The target was a CoA-binding domain-containing protein, possibly just one domain of it: MSEAPRINATDEEIERLLKEAKVVAVVGVSRDPTKASHIVAQYLRQHYRTYFVNPNADEIMGEKCYPSLKALPEVPDIVDVFRPPNAVPPVVDDAIEVGAKAVWLQLGIVNDAAAQKARDAGLTVVQDRCLMVEHQRLRSAGKL

The starting binder was a 112-residue nanobody: EVQLVESGGGLVQAGGSLRLSCVASGINFSTDNMAWYRQPPGNERDWVATIYRGVINYADSVKGRFTVSRDNAKNTLYLQMNSLEPEDTATYYCWDGRREIWGQGTLVTVSS

Modelled complex:
């Protein structure tokens, strides 16, 4: 069965988002350095003010983990999600509630119903793409 | 079961060249997000290059010296390494970013 997303930001919208964002929250960050959520979080810390959301950890990479988006000390511009598709809806609900500008579902993560809800609330939505690789591509092109 | 197997590492003198291979078994390659990483002795893994959505991007430290290519018929990703320097010494890993699968690594040692 195809998992291709029906809702996704354009390349131009992604470029604008990554140029303008200042704060990123990584939801589902892992302490395991071989996991994508760890690798991407480590990269993002070099380019954005980055918060980690993981209710099952106190600290990762020497940074405090917050139990939820609602517990963050400031509103993130991008909510970067490393959670299985069935766990995405409550993260999207929280992202809308706190006033995030975008929700980004990482590679292999698609939930069109949650994505539609976020888009209807005015958020930019990206699905099934890697924020780190998109950022690397734009930096290489001199656009960041 | 999907596995990635790197090969082609070895000892080479500075200024030399090596070609690394990463062969996928089990299913077809992810054509969307494959990468090379390297881990120098005693250090963390460093990004080397990514092929993503048909576009290849390189770390600044390897631009102009390293080239990524692939052969879809053979399910193989390549890293051509030219003008090698001692600081390129590392274990090189292939990574499938969509499936989160790493290869076992292949050691490259560059001597002066």
């Amino acid at each position: 069965m195809s998992e291709a997303p029906r809702i996704n930001a354009t390349d131009e919208e992604i470029e604008r988002l990554l140029k303008e964002a200042k704060v990123v929250a990584v939801v589902g960050v892992s302490r395991d350095p071989t996991k994508a959520s760890h690798i991407v979080a480590q990269y993002l810390r070099q380019h954005y003010r980055t918060y980690f959301v993981n209710p099952n950890a106190d600290e990762i990479m020497g940074e405090k983990c917050y139990p939820s988006l609602k517990a963050l000390p400031e509103v993130p511009d991008i909510v970067d999600v490393f959670r299985p598709p069935n766990a995405v809806p409550p993260v999207v609900d929280d992202a809308i509630e706190v006033g995030a500008k975008a929700v980004w579902l990482q590679l292999g993560i698609v939930n069109d119903a949650a994505a539609q809800k976020a888009r209807d609330a005015g958020l930019t939505v990206v699905q099934d793409r890697c924020l780190m690789v998109e950022h690397q591509r734009l930096r290489s092109a001199g656009k960041l | 079961e999907v596995q990635l197997v790197e090969s082609g590492g070895g000892l080479v003198q500075a200024g030399g060249s090596l070609r690394l291979s990463c062969v996928a078994s089990g299913i077809n390659f992810s054509t969307d997000n494959m990468a090379w990483y390297r881990q120098p002795p005693g250090n963390e893994r460093d990004w080397v290059a990514t092929i993503y959505r048909g576009v290849i991007n390189y770390a600044d430290s390897v631009k102009g010296r390293f080239t990524v290519s692939r052969d879809n018929a053979k399910n193989t990703l390549y890293l051509q390494m030219n003008s090698l320097e001692p600081e390129d010494t590392a274990t090189y890993y292939c990574w499938d970013g969509r499936r989160e699968i790493w290869g076992q690594g292949t050691l490259v040692t560059v001597s002066s």

The site on the target was largely helical, taking in D11, a stretch from A36 to Q42 and another from M132 to S140, with T34, K35, L107, D128 and R129 supplied by loops. The nanobody met it with its three CDR loops and part of its framework. Residues are numbered sequentially along each chain, not by an antibody scheme.

All structures and binding outcomes here were computed, not measured. Each trial made one or more swaps in the template, meaning the best design so far, and was judged against it.

## Trial 1: positions 33, 52 and 95

The first swaps were N33→Y/Y52→R/W95→R. In the binder, N33 of CDR1 lay against target L107, Y52 of CDR2 contacted V133 and hydrogen-bonded to E134, and W95 of CDR3 covered A36 and I39. The predicted effect on binding was strongly detrimental. The variant could not be placed reliably. Putting charges where aromatic rings had met nonpolar surface was a plausible cause, though no swap could be singled out.

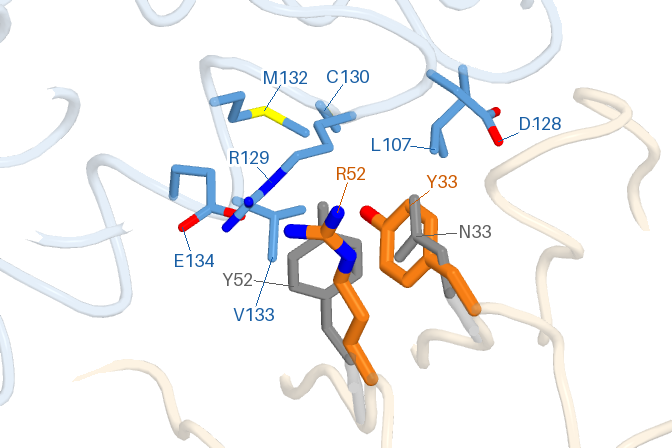
Y52→R and N33→Y on the template's pose near target L107, V133 and E134, with old side chains gray, new ones orange and target residues blue. Here and below, any dashes link polar atoms that lie close in one sampled model; the discussion ignores those that don't recur across predictions.

## Trial 2: position 52

Y52→F removed only the hydroxyl from the ring that met target V133 and E134. It rendered the binder far less potent in the prediction, and no dependable pose emerged. Phenylalanine cannot donate a hydrogen bond, so the link to E134 probably mattered.

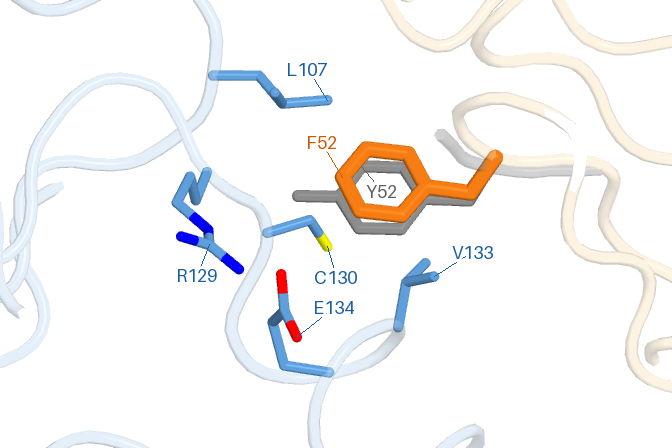
Y52→F on the template's pose, beside target V133 and E134.

## Trial 3: position 57

N57→F enlarged a CDR2 residue that rested against target R137. Our model estimated that it greatly diminished binding. The binder's placement became uncertain, leaving no contacts to explain why.

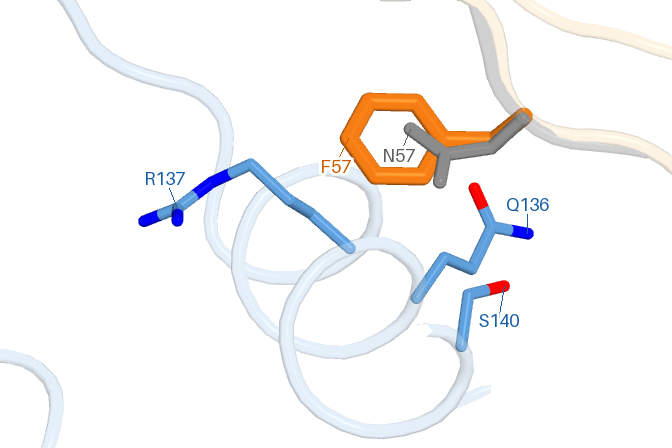
N57→F on the template's pose, near target Q136, R137 and S140.

## Trial 4: position 97

G97→F added a side chain in CDR3, where glycine had only grazed target L107. With it, the binder was predicted to bind much more avidly. The ring settled against L107 and V133, although binder N33 lost contact with L107. It probably buried nonpolar surface that glycine had left uncovered. This design became the template.

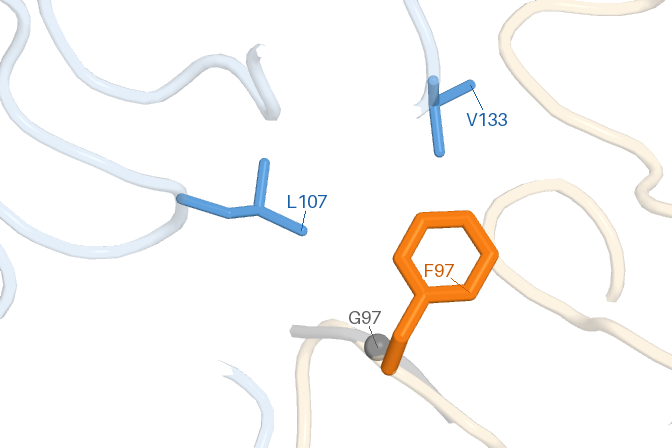
G97→F with target L107 and V133.

## Trial 5: position 100

E100→Q neutralized a CDR3 residue that sat against target A36. The computed effect on binding was very unfavorable. Glutamine only brushed A36 and L107, while binder T50 lost contact with V133 and W95 with I39. The two side chains are similar in size, so the carboxylate may have helped to seat the loop.

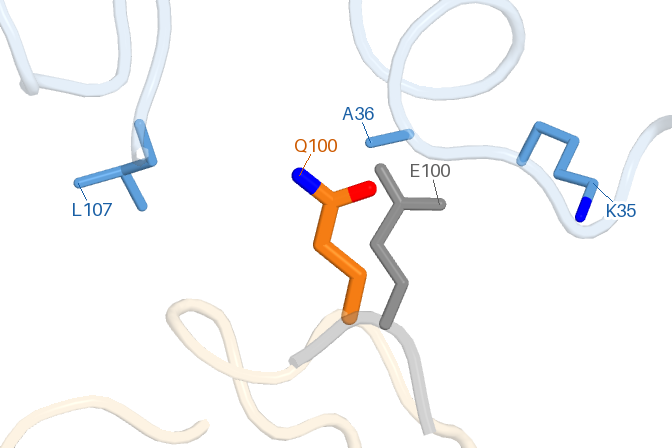
E100→Q near target K35, A36 and L107.

## Trial 6: positions 30, 53 and 57

Next came S30→N/R53→K/N57→F. S30 in CDR1 had no lasting target contact. R53 in CDR2 formed a salt bridge with target E134 but lay near the positive R129, and N57 touched R137 and hydrogen-bonded to S140. The swaps rendered the binder more potent, by prediction, and all were carried into the new template.

K53 formed a salt bridge with target D11, though it sat near both R129 and R137. F57 spread across Q136, R137 and S140, and N30 remained unengaged. Binder E44 gained contact with Q42, while T50 eased away from V133. The new bridge and broader contact may have helped, but neither was isolated. N57→F had fared badly alone in trial 3, so its value apparently depended on the other swaps or on F97.

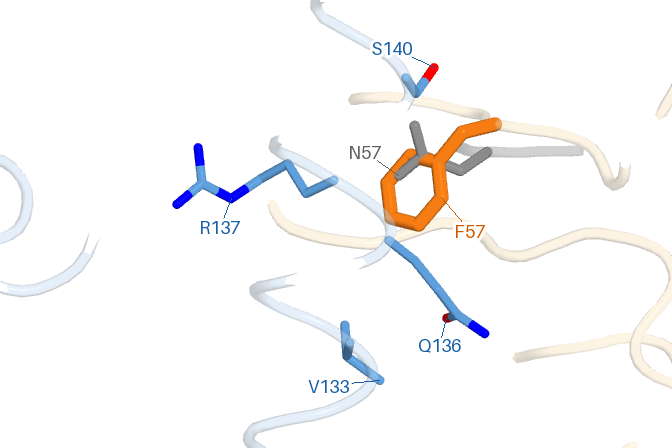
N57→F with target Q136, R137 and S140.

## Trial 7: positions 52, 95 and 97

Y52→F/W95→I/F97→V altered three aromatic residues. Y52 now contacted target R137 as well as V133 and E134, W95 covered A36 and I39, and F97 met L107 and V133. Our model estimated a steep fall in binding and gave no trustworthy pose. Smaller side chains may have left gaps, but the missing hydroxyl alone could have been responsible.

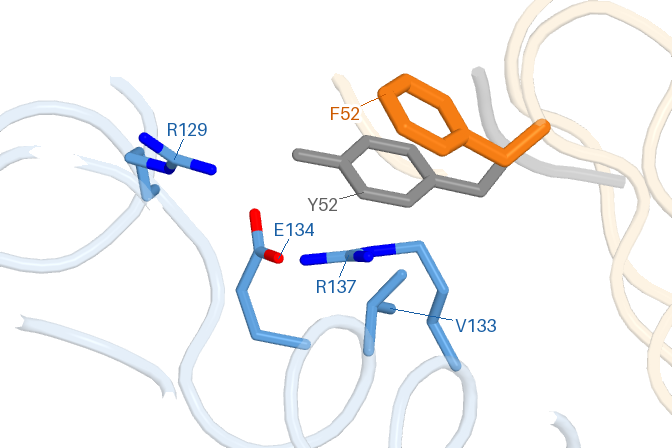
Y52→F on the template's pose, near target V133, E134 and R137.

## Trial 8: positions 52, 98 and 100

Y52→F/R98→Y/E100→K changed residues that made polar links: Y52 to target E134, R98 of CDR3 by a salt bridge to D128, and E100 to the backbone of A36. With these swaps, the binder was predicted to bind less avidly. F52 lay against L107 and V133, Y98 against L107, and K100 against A36. Those polar links disappeared, as did the bridge from binder K53 to D11, and the new nonpolar contacts apparently did not compensate.

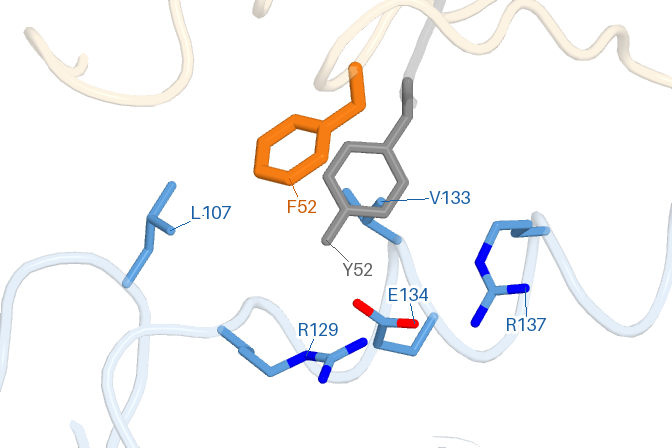
Y52→F among target L107, V133, E134 and R137.

## Trial 9: positions 28, 52 and 53

In N28→S/Y52→F/K53→L, the CDR1 asparagine had no steady partner, Y52 bonded to target E134, and K53 paired with D11. The modelled effect on binding was severely detrimental. The binder adopted a different pose, with F52 among A36, I39, V40, C130 and M132, L53 against A36, and S28 still free. Without its polar anchors, CDR2 may have been drawn toward a more hydrophobic patch.

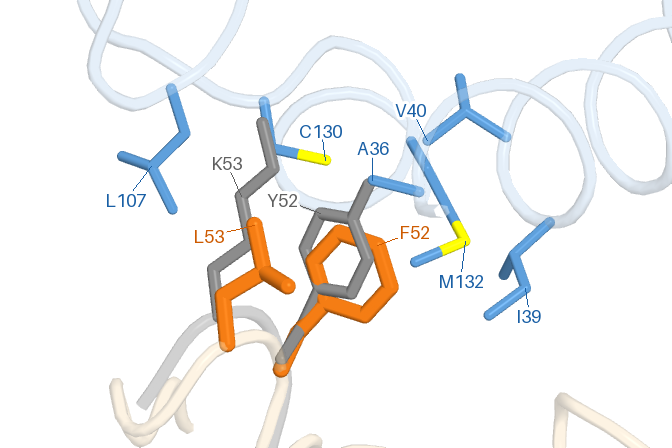
Y52→F and K53→L with target A36, I39, V40, C130 and M132, the old binder laid onto the new pose.

## Trial 10: position 52

Y52→F was tried alone in the current template, where the tyrosine contacted target V133, E134 and R137. It rendered the binder less potent, as computed. The ring kept V133 and gained L107 but left E134 and R137, while binder K53 lost D11 and E44 lost Q42. This suggested that the hydroxyl's bond to E134 helped position the surrounding interface too.

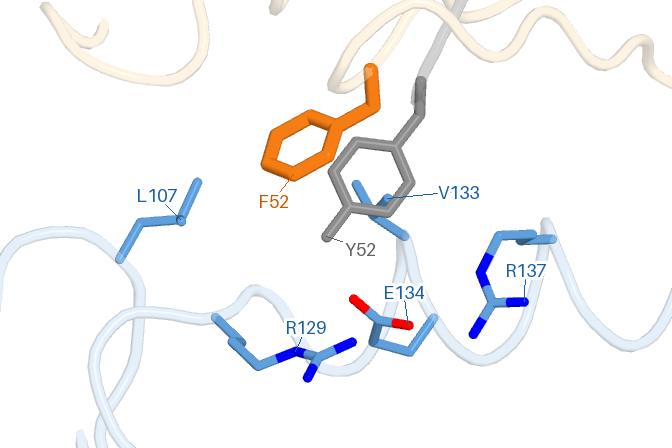
Y52→F near target L107, V133, E134 and R137.

## Trial 11: position 98

R98→S shortened the side chain that paired with target D128. Our model estimated that it sharply diminished binding, and the pose became unreliable. Serine has neither arginine's reach nor its charge, so losing the salt bridge was the likely cause.

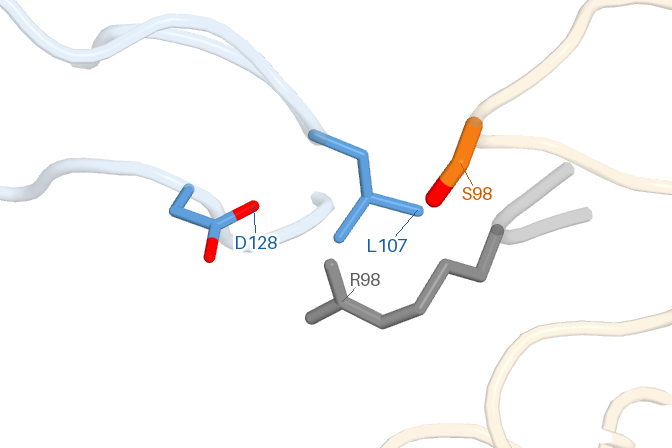
R98→S with target L107 and D128.

## Trial 12: positions 57, 97 and 98

The swaps were F57→Y/F97→E/R98→G. F57 had spanned target Q136, R137 and S140, F97 had met L107 and V133, and R98 had paired with D128. The resulting binder was expected to bind far less avidly. Y57 lost Q136, E97 lay against L107 and C130, and G98 merely skimmed L107. The bridges to D128 and D11 were both gone. That loss, together with an acid on nonpolar surface, could explain the result.

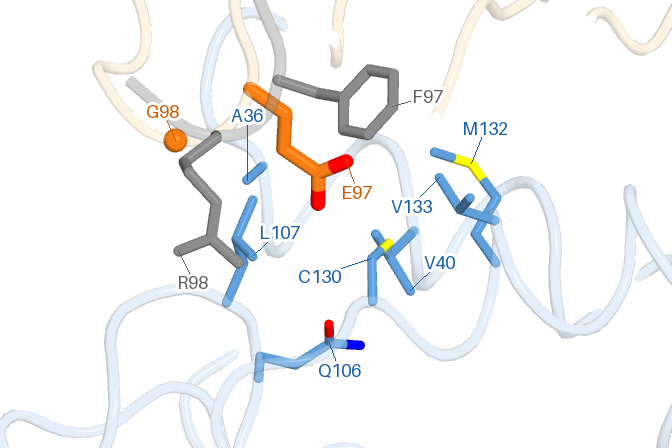
F97→E and R98→G near target L107, C130 and V133.

## Trial 13: positions 52, 57 and 97

Y52→N/F57→K/F97→V replaced the rings that together covered target L107, V133, E134, Q136, R137 and S140. The predicted effect on binding was highly detrimental, with no credible placement. Lost aromatic contact and a lysine near R137 were possible causes, but they could not be separated.

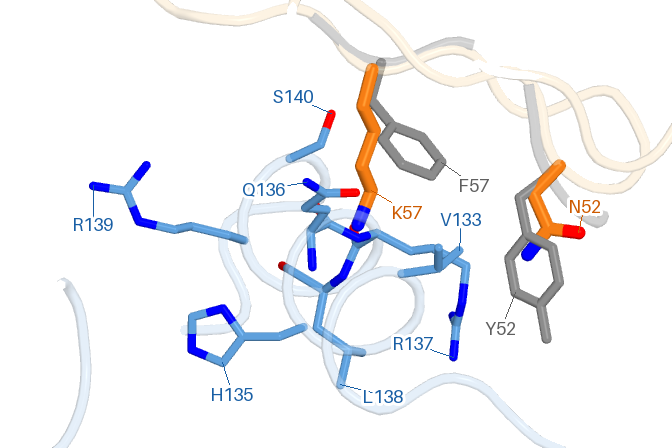
F57→K and Y52→N on the template's pose, near target V133, Q136, R137 and S140.

## Trial 14: positions 52, 57 and 100

Y52→E/F57→I/E100→K altered the binder's contacts with target V133 and E134, with Q136, R137 and S140, and with A36, respectively. It rendered the binder much less potent in the model. E52 gained a salt bridge with R137 but sat near the negative E134. I57 lost Q136, K100 hydrogen-bonded to the backbone of L107 instead of A36, and binder K53 lost D11. Repulsion from E134 and the lost contacts may have outweighed the new bonds.

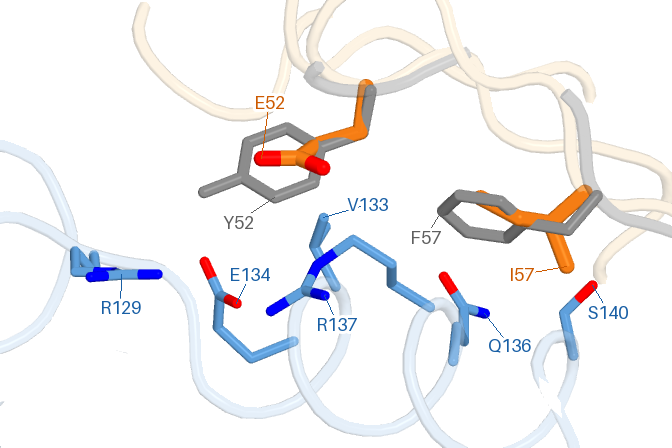
Y52→E and F57→I with target V133, E134, Q136, R137 and S140.

## Trial 15: positions 57, 97 and 98

F57→G/F97→R/R98→K changed the ring over target Q136, R137 and S140, the ring against L107 and V133, and the partner of D128. Our model estimated a large loss of binding and could not settle on a pose. Lysine preserved the charge at 98, but removing both rings, one in favor of a charge, may have been too disruptive.

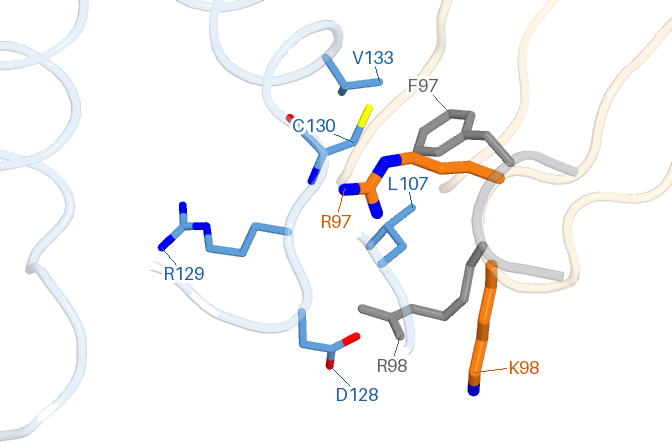
F97→R and R98→K on the template's pose, near target L107, D128 and V133.

## Trial 16: positions 50, 52 and 98

In T50→H/Y52→V/R98→H, the CDR2 threonine had been in slight contact with target V133 and Q136, while Y52 and R98 held E134 and D128. With these swaps, the binder was predicted to bind much less avidly. H50 contacted V133 and hydrogen-bonded to Q136, but V52 kept only V133 and H98 had no stable partner. Binder K53 also lost D11, and F57 lost Q136. These losses probably masked any benefit at 50.

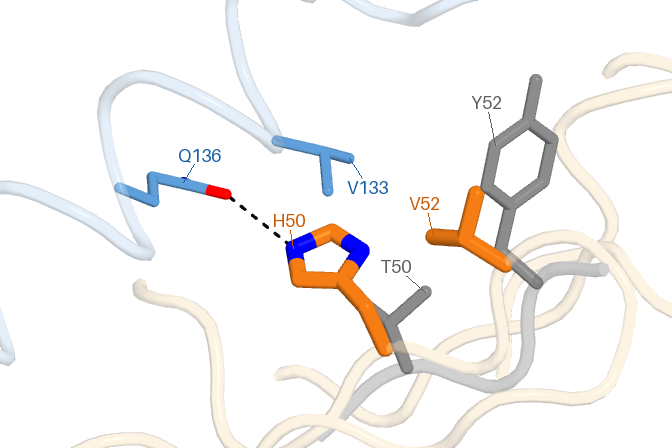
Y52→V and T50→H with target V133 and Q136, the old binder laid onto the new pose.

## Trial 17: position 52

Y52→R put a positive charge in place of the ring that touched target V133 and R137 and bonded to E134. The computed effect on binding was strongly unfavorable. Arginine kept V133 and formed a salt bridge with E134, but lay near the positive R129, and binder K53 lost D11. Reaching E134 was apparently not enough without tyrosine's shape and neutrality.

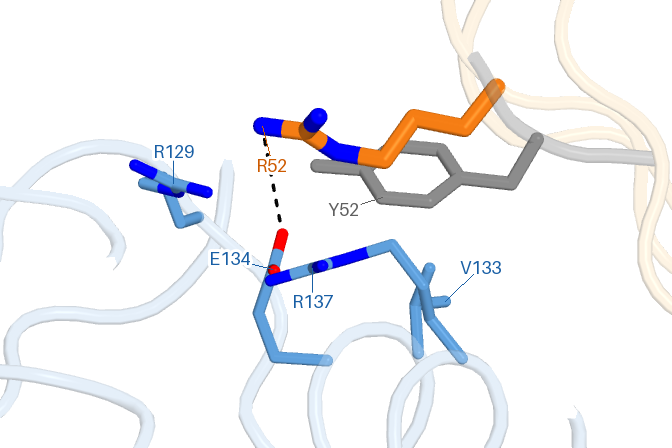
Y52→R with target R129, V133, E134 and R137.

## What this target wants

The best design came from trial 6 and carried S30→N/R53→K/N57→F/G97→F: EVQLVESGGGLVQAGGSLRLSCVASGINFNTDNMAWYRQPPGNERDWVATIYKGVIFYADSVKGRFTVSRDNAKNTLYLQMNSLEPEDTATYYCWDFRREIWGQGTLVTVSS

It was predicted to bind far better than the starting nanobody, with a confidently modelled interface.

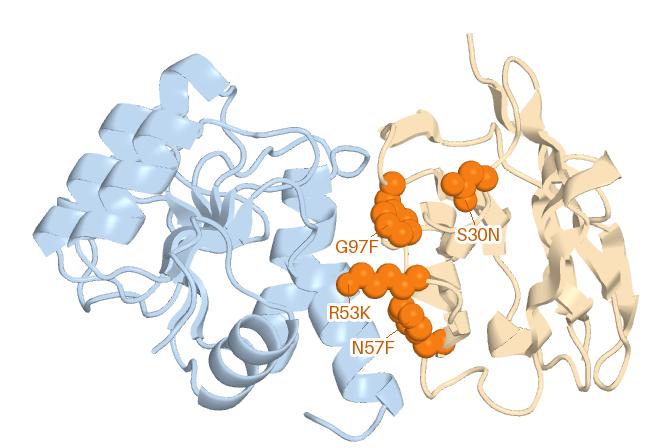
The final complex, with the target pale blue, the binder pale orange and side chains that differ from the start as orange spheres.

The predictions favored a binder that covered the target's nonpolar patches with rings and met its acids with well-placed polar groups. The clearest gain came from phenylalanine at binder position 97, against target L107 and V133. Position 52 favored tyrosine, whose ring covered V133 while its hydroxyl could bond to E134. Arginine at 98 paired with D128, and glutamate at 100 held the backbone of A36, where even glutamine was a poor substitute.

K53 opposite target D11 and F57 over Q136, R137 and S140 were favored only as part of a combination. Binder W95 on A36 and I39 was never tested alone. Nor was the framework varied: Y37 and W102 met target I39, W102 also bonded to T34, E44 and R45 met Q42, W47 lay against Q136, and D60 paired with R139.

The predictions argued against removing the hydroxyl at 52, giving up the bridge at 98, or neutralizing 100. Combinations that shrank or charged the rings at 57, 95 and 97 also fared badly. A charge at 52 was best avoided, since acidic E134 lay close to basic R129 and R137, and either sign found a like charge nearby.